Mutations in a minibinder against a Gemella pentapeptide repeat protein

The target was a pentapeptide repeat protein from Gemella, or possibly one domain of it.

Target sequence: MRRANLQYANIKGAKLYAAVLEGANLKNIIFDNKTEYYKLYCPEQGAFIAYKKGLNNRIIKLLIPSDSKRVSSTRNCCRCDKAKVLEIKNFEGTIFYDEAWSTVAEDFCYKLGEWIYAGNFNEDRWYDSTGGIHFWMTEEEAKNIKNKRCRR

Starting binder: GLSEAEGREIVARFRERSDAYTARVARLKRSGASAAELKESGKQGYRRLIRKALRLRRRNEGDERGEEVFDAQLEVSDDYDERIAAIKNA

This is the structural model for those sequences.
Amino acid sequence: MRRANLQYANIKGAKLYAAVLEGANLKNIIFDNKTEYYKLYCPEQGAFIAYKKGLNNRIIKLLIPSDSKRVSSTRNCCRCDKAKVLEIKNFEGTIFYDEAWSTVAEDFCYKLGEWIYAGNFNEDRWYDSTGGIHFWMTEEEAKNIKNKRCRR
Amino acid sequence: GLSEAEGREIVARFRERSDAYTARVARLKRSGASAAELKESGKQGYRRLIRKALRLRRRNEGDERGEEVFDAQLEVSDDYDERIAAIKNA
């Protein structure tokens, strides 16, 4: 459905997981509470805790503050423009680190206690591989992401 | 593209670097270095390993064997982290 004209389309009850809506015309689209993955996968408002995985399976716990822009497309991966690094640990939670390196962004390092900003944040939610700090809502979701396929 | 022999040599030299950085931390431990000094030395070794691996991955972008080498280097760096933790706790 990339670049499709879906204006006035009826997607009530649709299962949109992994659908490609990049560049689609969604003006006046008809959806309901059974339409899966059309609403944000993360909280639309407020602060919350999120997770991502750095190199060497280091799990990074993030604070997404209430004033952080946030979006998601049709998958469990979300993006935001601002986050704070709260904790970095191994999968077992037995070793804690001060740093974790990004799986995709060269020379980018998450540092404990620091704020991260994505100046290149793209507010168009239907683009998956675009600017932003990528995150997952649960620790388990973050752990299951393969390093070769992680987004920024 | 990388040959199989080139890939093996890259990983072998990466392991040698890991071993050298591990030995440095062990020497600091034996000489009575503080927990903070051991932590900093371990972090420096890790940073050097990861930066080297990332640079090589970039040079071999699109090469399937380049990705296999990168995965092997990550395994070496995981082992390094475990060895450093063991030295610090000894």

All structures and binding effects described here were predicted by computation, not measured in experiments.

Step 1 made R58S/D78E in the starting binder, and the predicted effect was, in a word, neutral. In binder helix 2, Ser58 gave up a salt bridge to target Glu106. In helix 3, Glu78 hydrogen-bonded to target Asn57 instead of Asn56, and Ser77 also lost its bond to Asn56. These contacts seemed dispensable or replaceable, and the starting design remained the baseline.

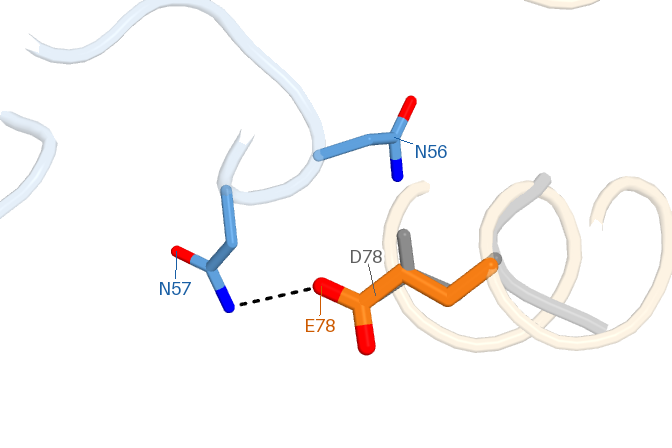
D78E near target Asn56 and Asn57, with the old side chain gray, the new one orange and target residues blue. Here and below, any dashes link polar atoms that lie close in one sampled model; the description keeps to bonds found in a majority of the models.

Step 2 tried Y46W/D78L, which was modelled as a far weaker binder. Tyr46, in binder helix 2, had rested against target Asn56, Arg58 and Trp101, and both it and binder Asp78 had hydrogen-bonded to Asn56. The variant could not be placed reliably, so the loss of those polar partners was only a possible explanation.

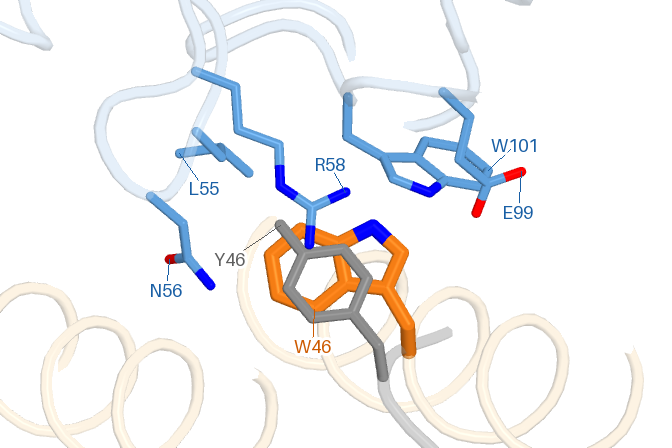
Y46W with target Leu55, Asn56, Arg58, Glu99 and Trp101.

In step 3, Y46S/D71W greatly reduced predicted affinity. Binder Asp71, in helix 3, had made no lasting contact, and no dependable complex emerged for the variant. Removal of the Tyr46 ring was the likelier cause, though the new tryptophan could have contributed.

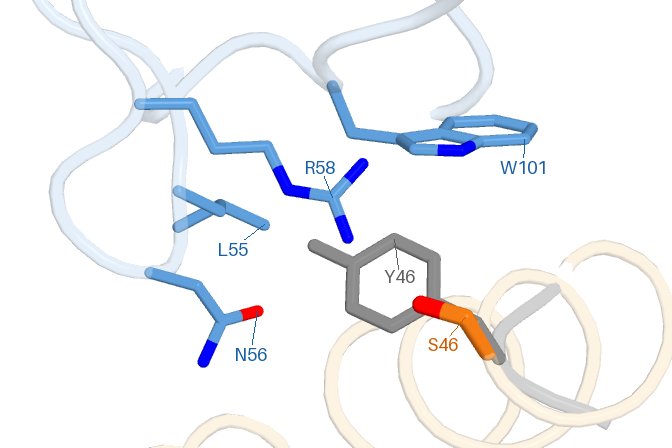
Y46S overlaid on the earlier pose, with target Leu55, Asn56, Arg58 and Trp101.

When E61R/S77T was applied in step 4, binding was predicted to strengthen. Glu61, in a binder loop, had lacked a steady partner, whereas Arg61 formed a salt bridge with target Glu106. Binder Thr77 kept the hydrogen bond to target Asn56, and binder Ile50 gained contact with target Leu55. A positive charge facing an acidic target loop plausibly helped, although neither mutation was tested alone. This variant became the baseline.

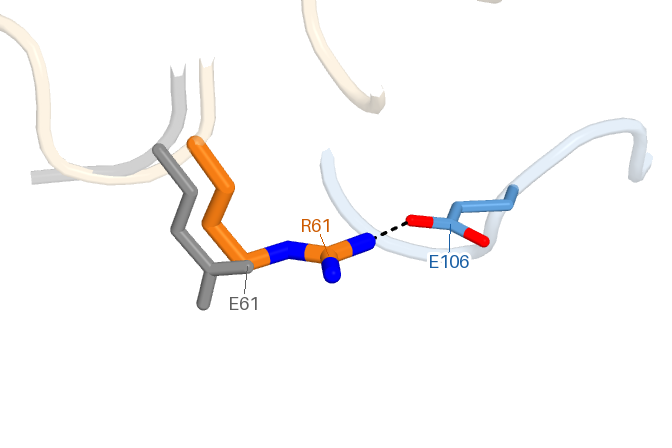
E61R with target Glu106.

Step 5 compared I50L/R57A, both in helix 2, with the new baseline, and its predicted binding was far worse. Binder Ile50 had lain against target Leu55 and Trp101, while binder Arg57 had only grazed target Thr103. With no trustworthy model of the variant complex, the contacts could not show which change mattered.

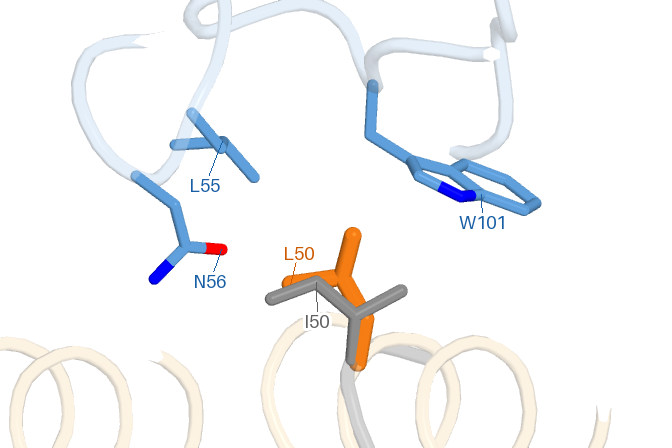
I50L overlaid on the earlier pose, with target Leu55, Asn56 and Trp101.

For R61S/F70L in step 6, the prediction came down to one word: worse. Binder Ser61 lost the salt bridge to target Glu106, Leu70 in helix 3 lost the contact that phenylalanine had made with target Leu55, and the binder shifted on the target. Both shorter side chains apparently fell out of reach of their partners.

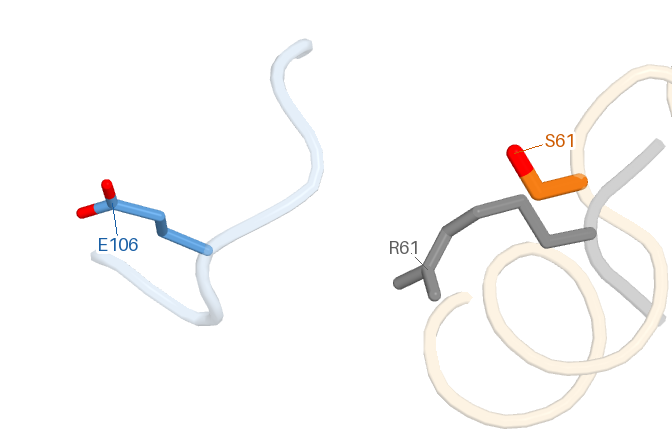
R61S with target Glu106.

The R47V/R57Q variant of step 7, modelled with the target, appeared to bind far more weakly. Arg47, in binder helix 2, had formed a salt bridge with target Glu99, but the variant's placement was too uncertain to read new contacts. This was the second large loss involving binder Arg57, suggesting that it might matter more than its marginal contact implied.

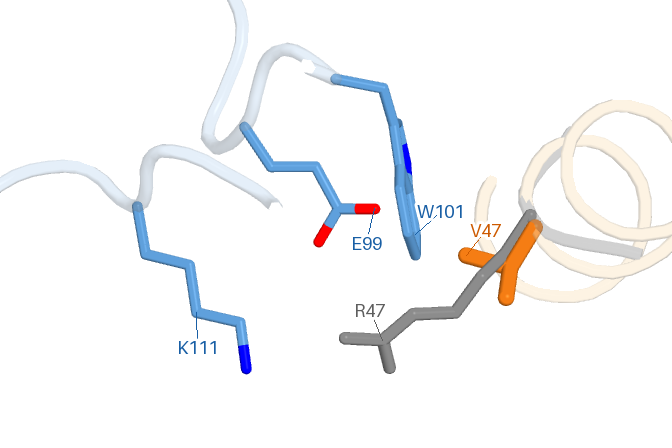
R47V overlaid on the earlier pose, with target Glu99, Trp101 and Lys111.

In step 8, R61G/D81P lowered computed affinity. Binder Gly61 no longer reached target Glu106, and Pro81 merely brushed target Arg58, with which Asp81 had formed a salt bridge. Besides the lost charge pairing, proline may have distorted helix 3, since it cannot donate a backbone hydrogen bond.

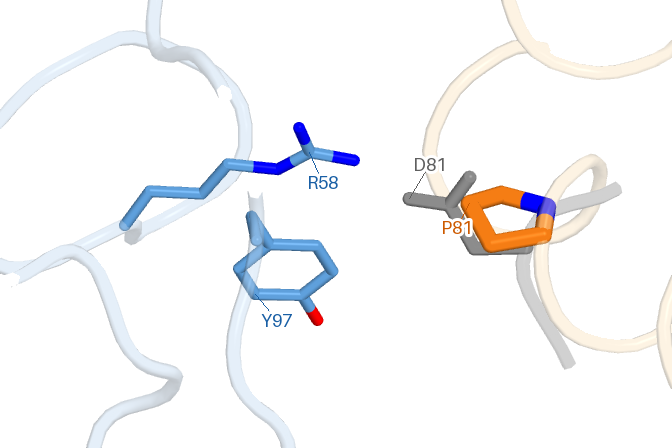
D81P with target Arg58 and Tyr97.

With Y46Q/R51F in step 9, binding was expected to weaken. Binder Gln46 still hydrogen-bonded to target Asn56 but lacked the tyrosine's packing against Asn56, Arg58 and Trp101. Further along binder helix 2, Arg51 had leaned on target Trp101, whereas Phe51 only skimmed target Asp107. The backbone of binder Leu74 also lost its hydrogen bond to Asn56. This suggested that the ring at position 46 mattered as well as the polar tip, though R51F could have shared the blame.

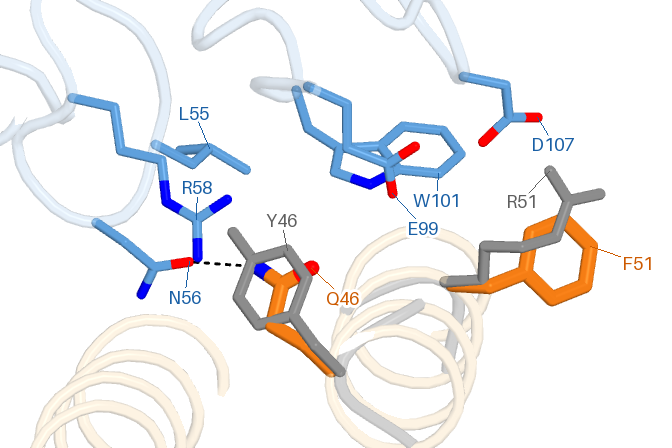
Y46Q/R51F with target Leu55, Asn56, Arg58, Glu99, Trp101 and Asp107.

Step 10 set R58E/D78S against the baseline, and its computed binding was much poorer. Binder Arg58 had formed salt bridges with target Glu106 and Asp107, and Glu58 instead put a negative charge beside Glu106. Binder Ser78 scarcely reached target Asn56, and binder Ile50 came away from target Leu55. Serine at position 58 had been tolerated in step 1, so repulsion seemed a better explanation than the missing bridges alone, perhaps compounded by the lost hydrogen bond at 78.

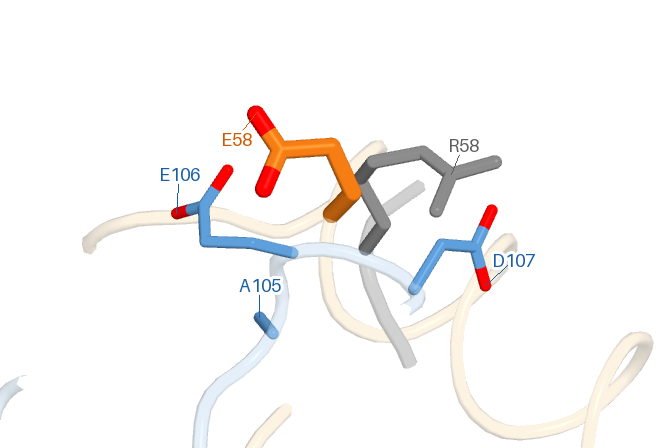
R58E with target Ala105, Glu106 and Asp107.

Step 11 introduced I50V/R51E, and predicted binding was, in short, worse. Binder Val50, one carbon smaller than isoleucine, kept contact with target Trp101 but lost Leu55. Binder Glu51 still lay against Trp101, as arginine had. Thinner hydrophobic packing or an added negative charge near an acidic part of the target could each have been responsible.

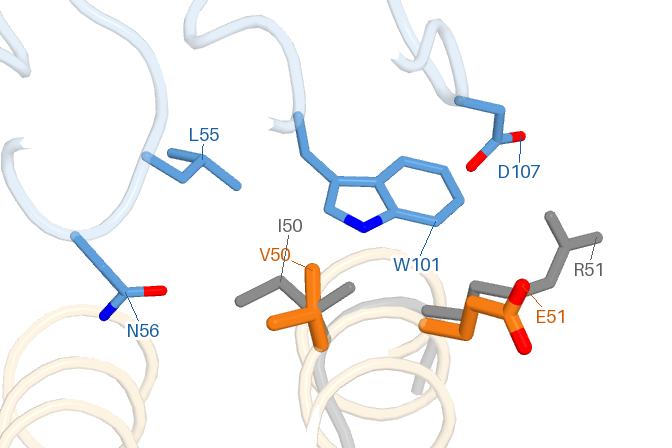
I50V/R51E with target Leu55, Asn56, Trp101 and Asp107.

In step 12, the modelled R47Y/I50L variant looked like a weaker binder. Binder Tyr47 traded the salt bridge with target Glu99 for contact with Trp101, while binder Arg51 lost its own contact with that ring. Leu50 touched the same target residues as isoleucine, Leu55 and Trp101. The bulky tyrosine or leucine's different branching may have fitted less well, but the contacts did not settle it.

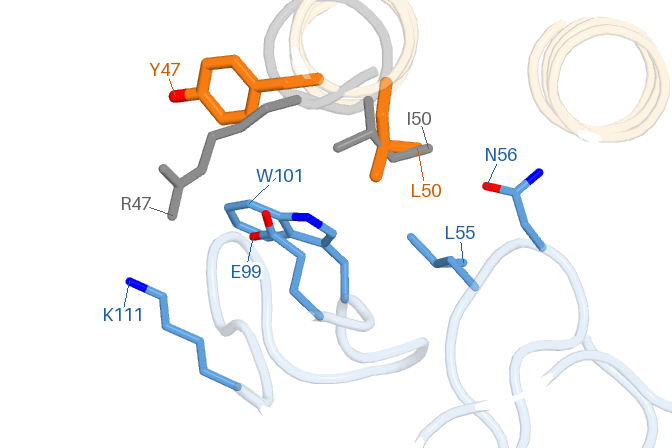
R47Y/I50L with target Leu55, Asn56, Glu99, Trp101 and Lys111.

In step 13, T22V/R47I enhanced predicted affinity. Position 22, in binder helix 1, made no steady target contact before or after. Binder Ile47 gave up the salt bridge with target Glu99 and settled against Trp101. Since the variants carrying valine or tyrosine here had fared badly, any benefit probably depended on shape as well as hydrophobicity. Each had come with a second mutation, however, and Val22 might have helped within the binder's fold. Both mutations were carried forward.

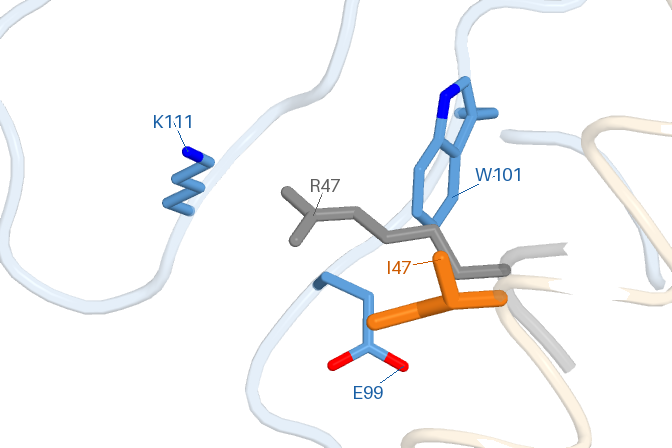
R47I with target Glu99, Trp101 and Lys111.

When step 14 applied I50Y/L74Q, binding was predicted to weaken sharply. Binder Ile50 and Leu74, on helices 2 and 3, had both covered target Leu55, with Ile50 also meeting Trp101. The variant had no convincing bound arrangement. A large ring and a polar amide presumably suited this hydrophobic patch poorly.

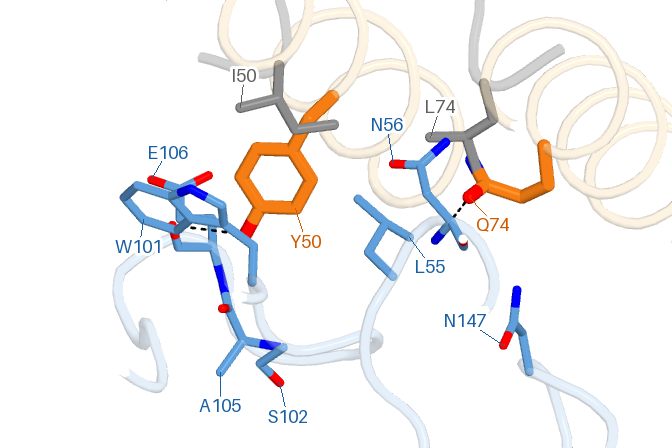
I50Y/L74Q with nearby target residues, including Leu55, Asn56 and Trp101.

Step 15 weighed K43R/T77S against the baseline, and its predicted binding was better. Lys43, in binder helix 2, had formed a salt bridge with target Asp98 and touched Glu99. Arg43 lay against both and made its salt bridge with Glu99, the former partner of binder Arg47. Position 77 returned to serine and kept its hydrogen bond to target Asn56. Arginine's longer reach may have suited the acidic pair, though its effect was not isolated. This variant became the baseline.

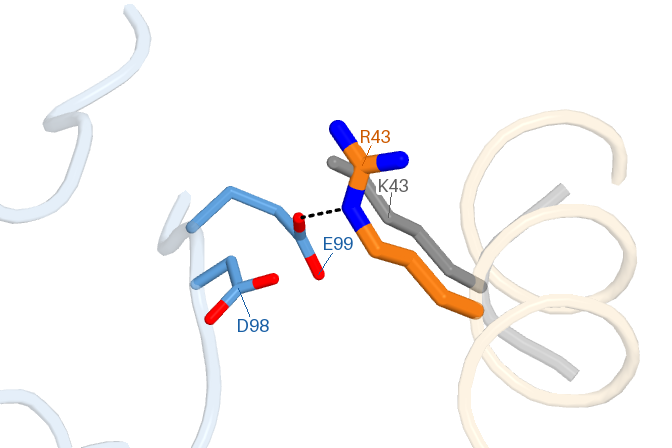
K43R with target Asp98 and Glu99.

Step 16 made L74A/S77M, for which the one-word prediction was worse. Binder Ala74 retained the backbone hydrogen bond to target Asn56 but no longer reached Leu55. Binder Met77 pressed against Asn56 without the hydrogen bond that serine had supplied. Losing either the hydrophobic cover or the hydroxyl could have explained the decline.

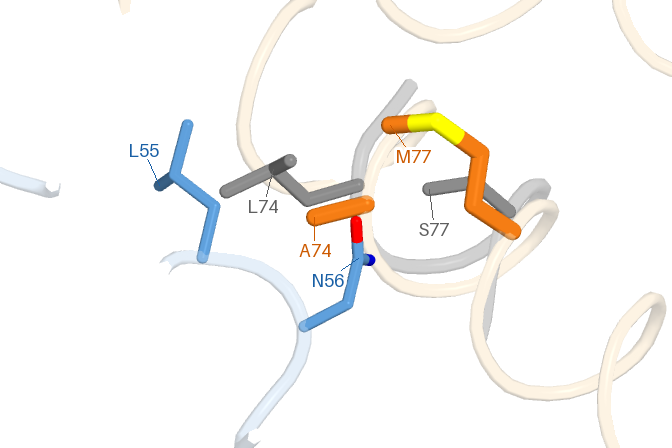
L74A/S77M with target Leu55 and Asn56.

The E68Q/K88E variant of step 17, once modelled, seemed to bind about as well as the baseline. Both positions lay in binder helix 3 and had no lasting target contact before or after, which fitted the outcome. The baseline was kept.

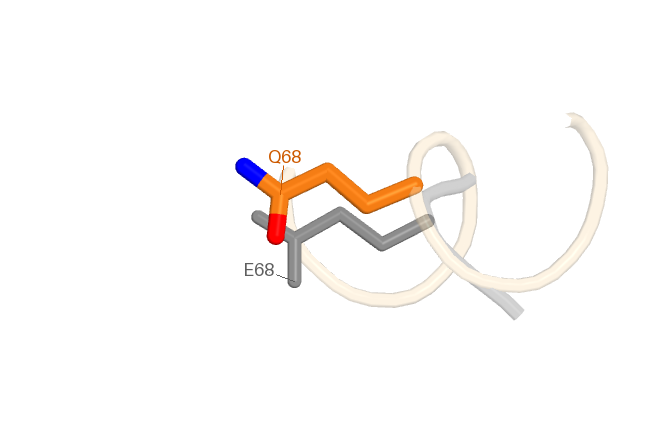
E68Q, with no target residue close enough to be drawn.

The best design overall came from step 15. It differed from the start by T22V/K43R/R47I/E61R, had a confidently modelled interface and was predicted to bind far better than the starting binder.

Final binder: GLSEAEGREIVARFRERSDAYVARVARLKRSGASAAELKESGRQGYIRLIRKALRLRRRNRGDERGEEVFDAQLEVSDDYDERIAAIKNA

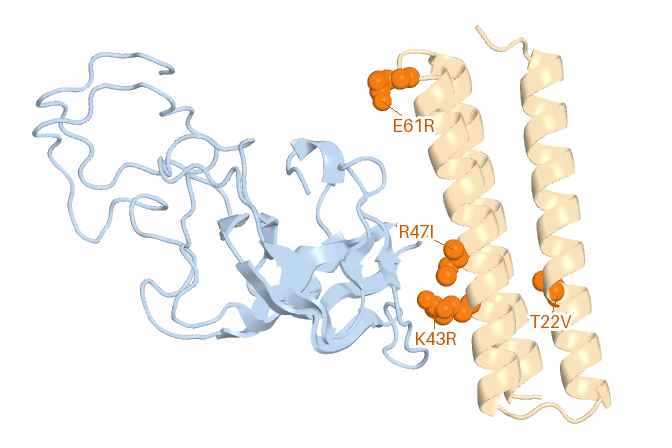
The final complex, with the target pale blue, the binder pale orange and side chains that differ from the start as orange spheres.

The predictions favored a binder that covered target Leu55 and Trp101 with closely fitting hydrophobic side chains, supplied by Ile47, Ile50 and Leu54 in helix 2 and Phe70 and Leu74 in helix 3. Binder Tyr46 combined aromatic packing with a hydrogen bond to target Asn56, which also bonded to binder Ser77, Asp78 and the Leu74 backbone. A small hydroxyl side chain, serine or threonine, suited position 77.

Around this center, the predictions favored complementary charges. Binder Lys39 and Arg43 paired with target Asp98 and Glu99, binder Arg58 and Arg61 with target Asp107 and Glu106, and binder Asp81 with target Arg58. They disfavored variants that replaced binder Tyr46, Ile50 or Arg57, shortened Arg61, Phe70 or Leu74, put an acid beside target Glu106, or placed proline at binder position 81. Because every step changed two residues, these preferences for individual positions remained inferences.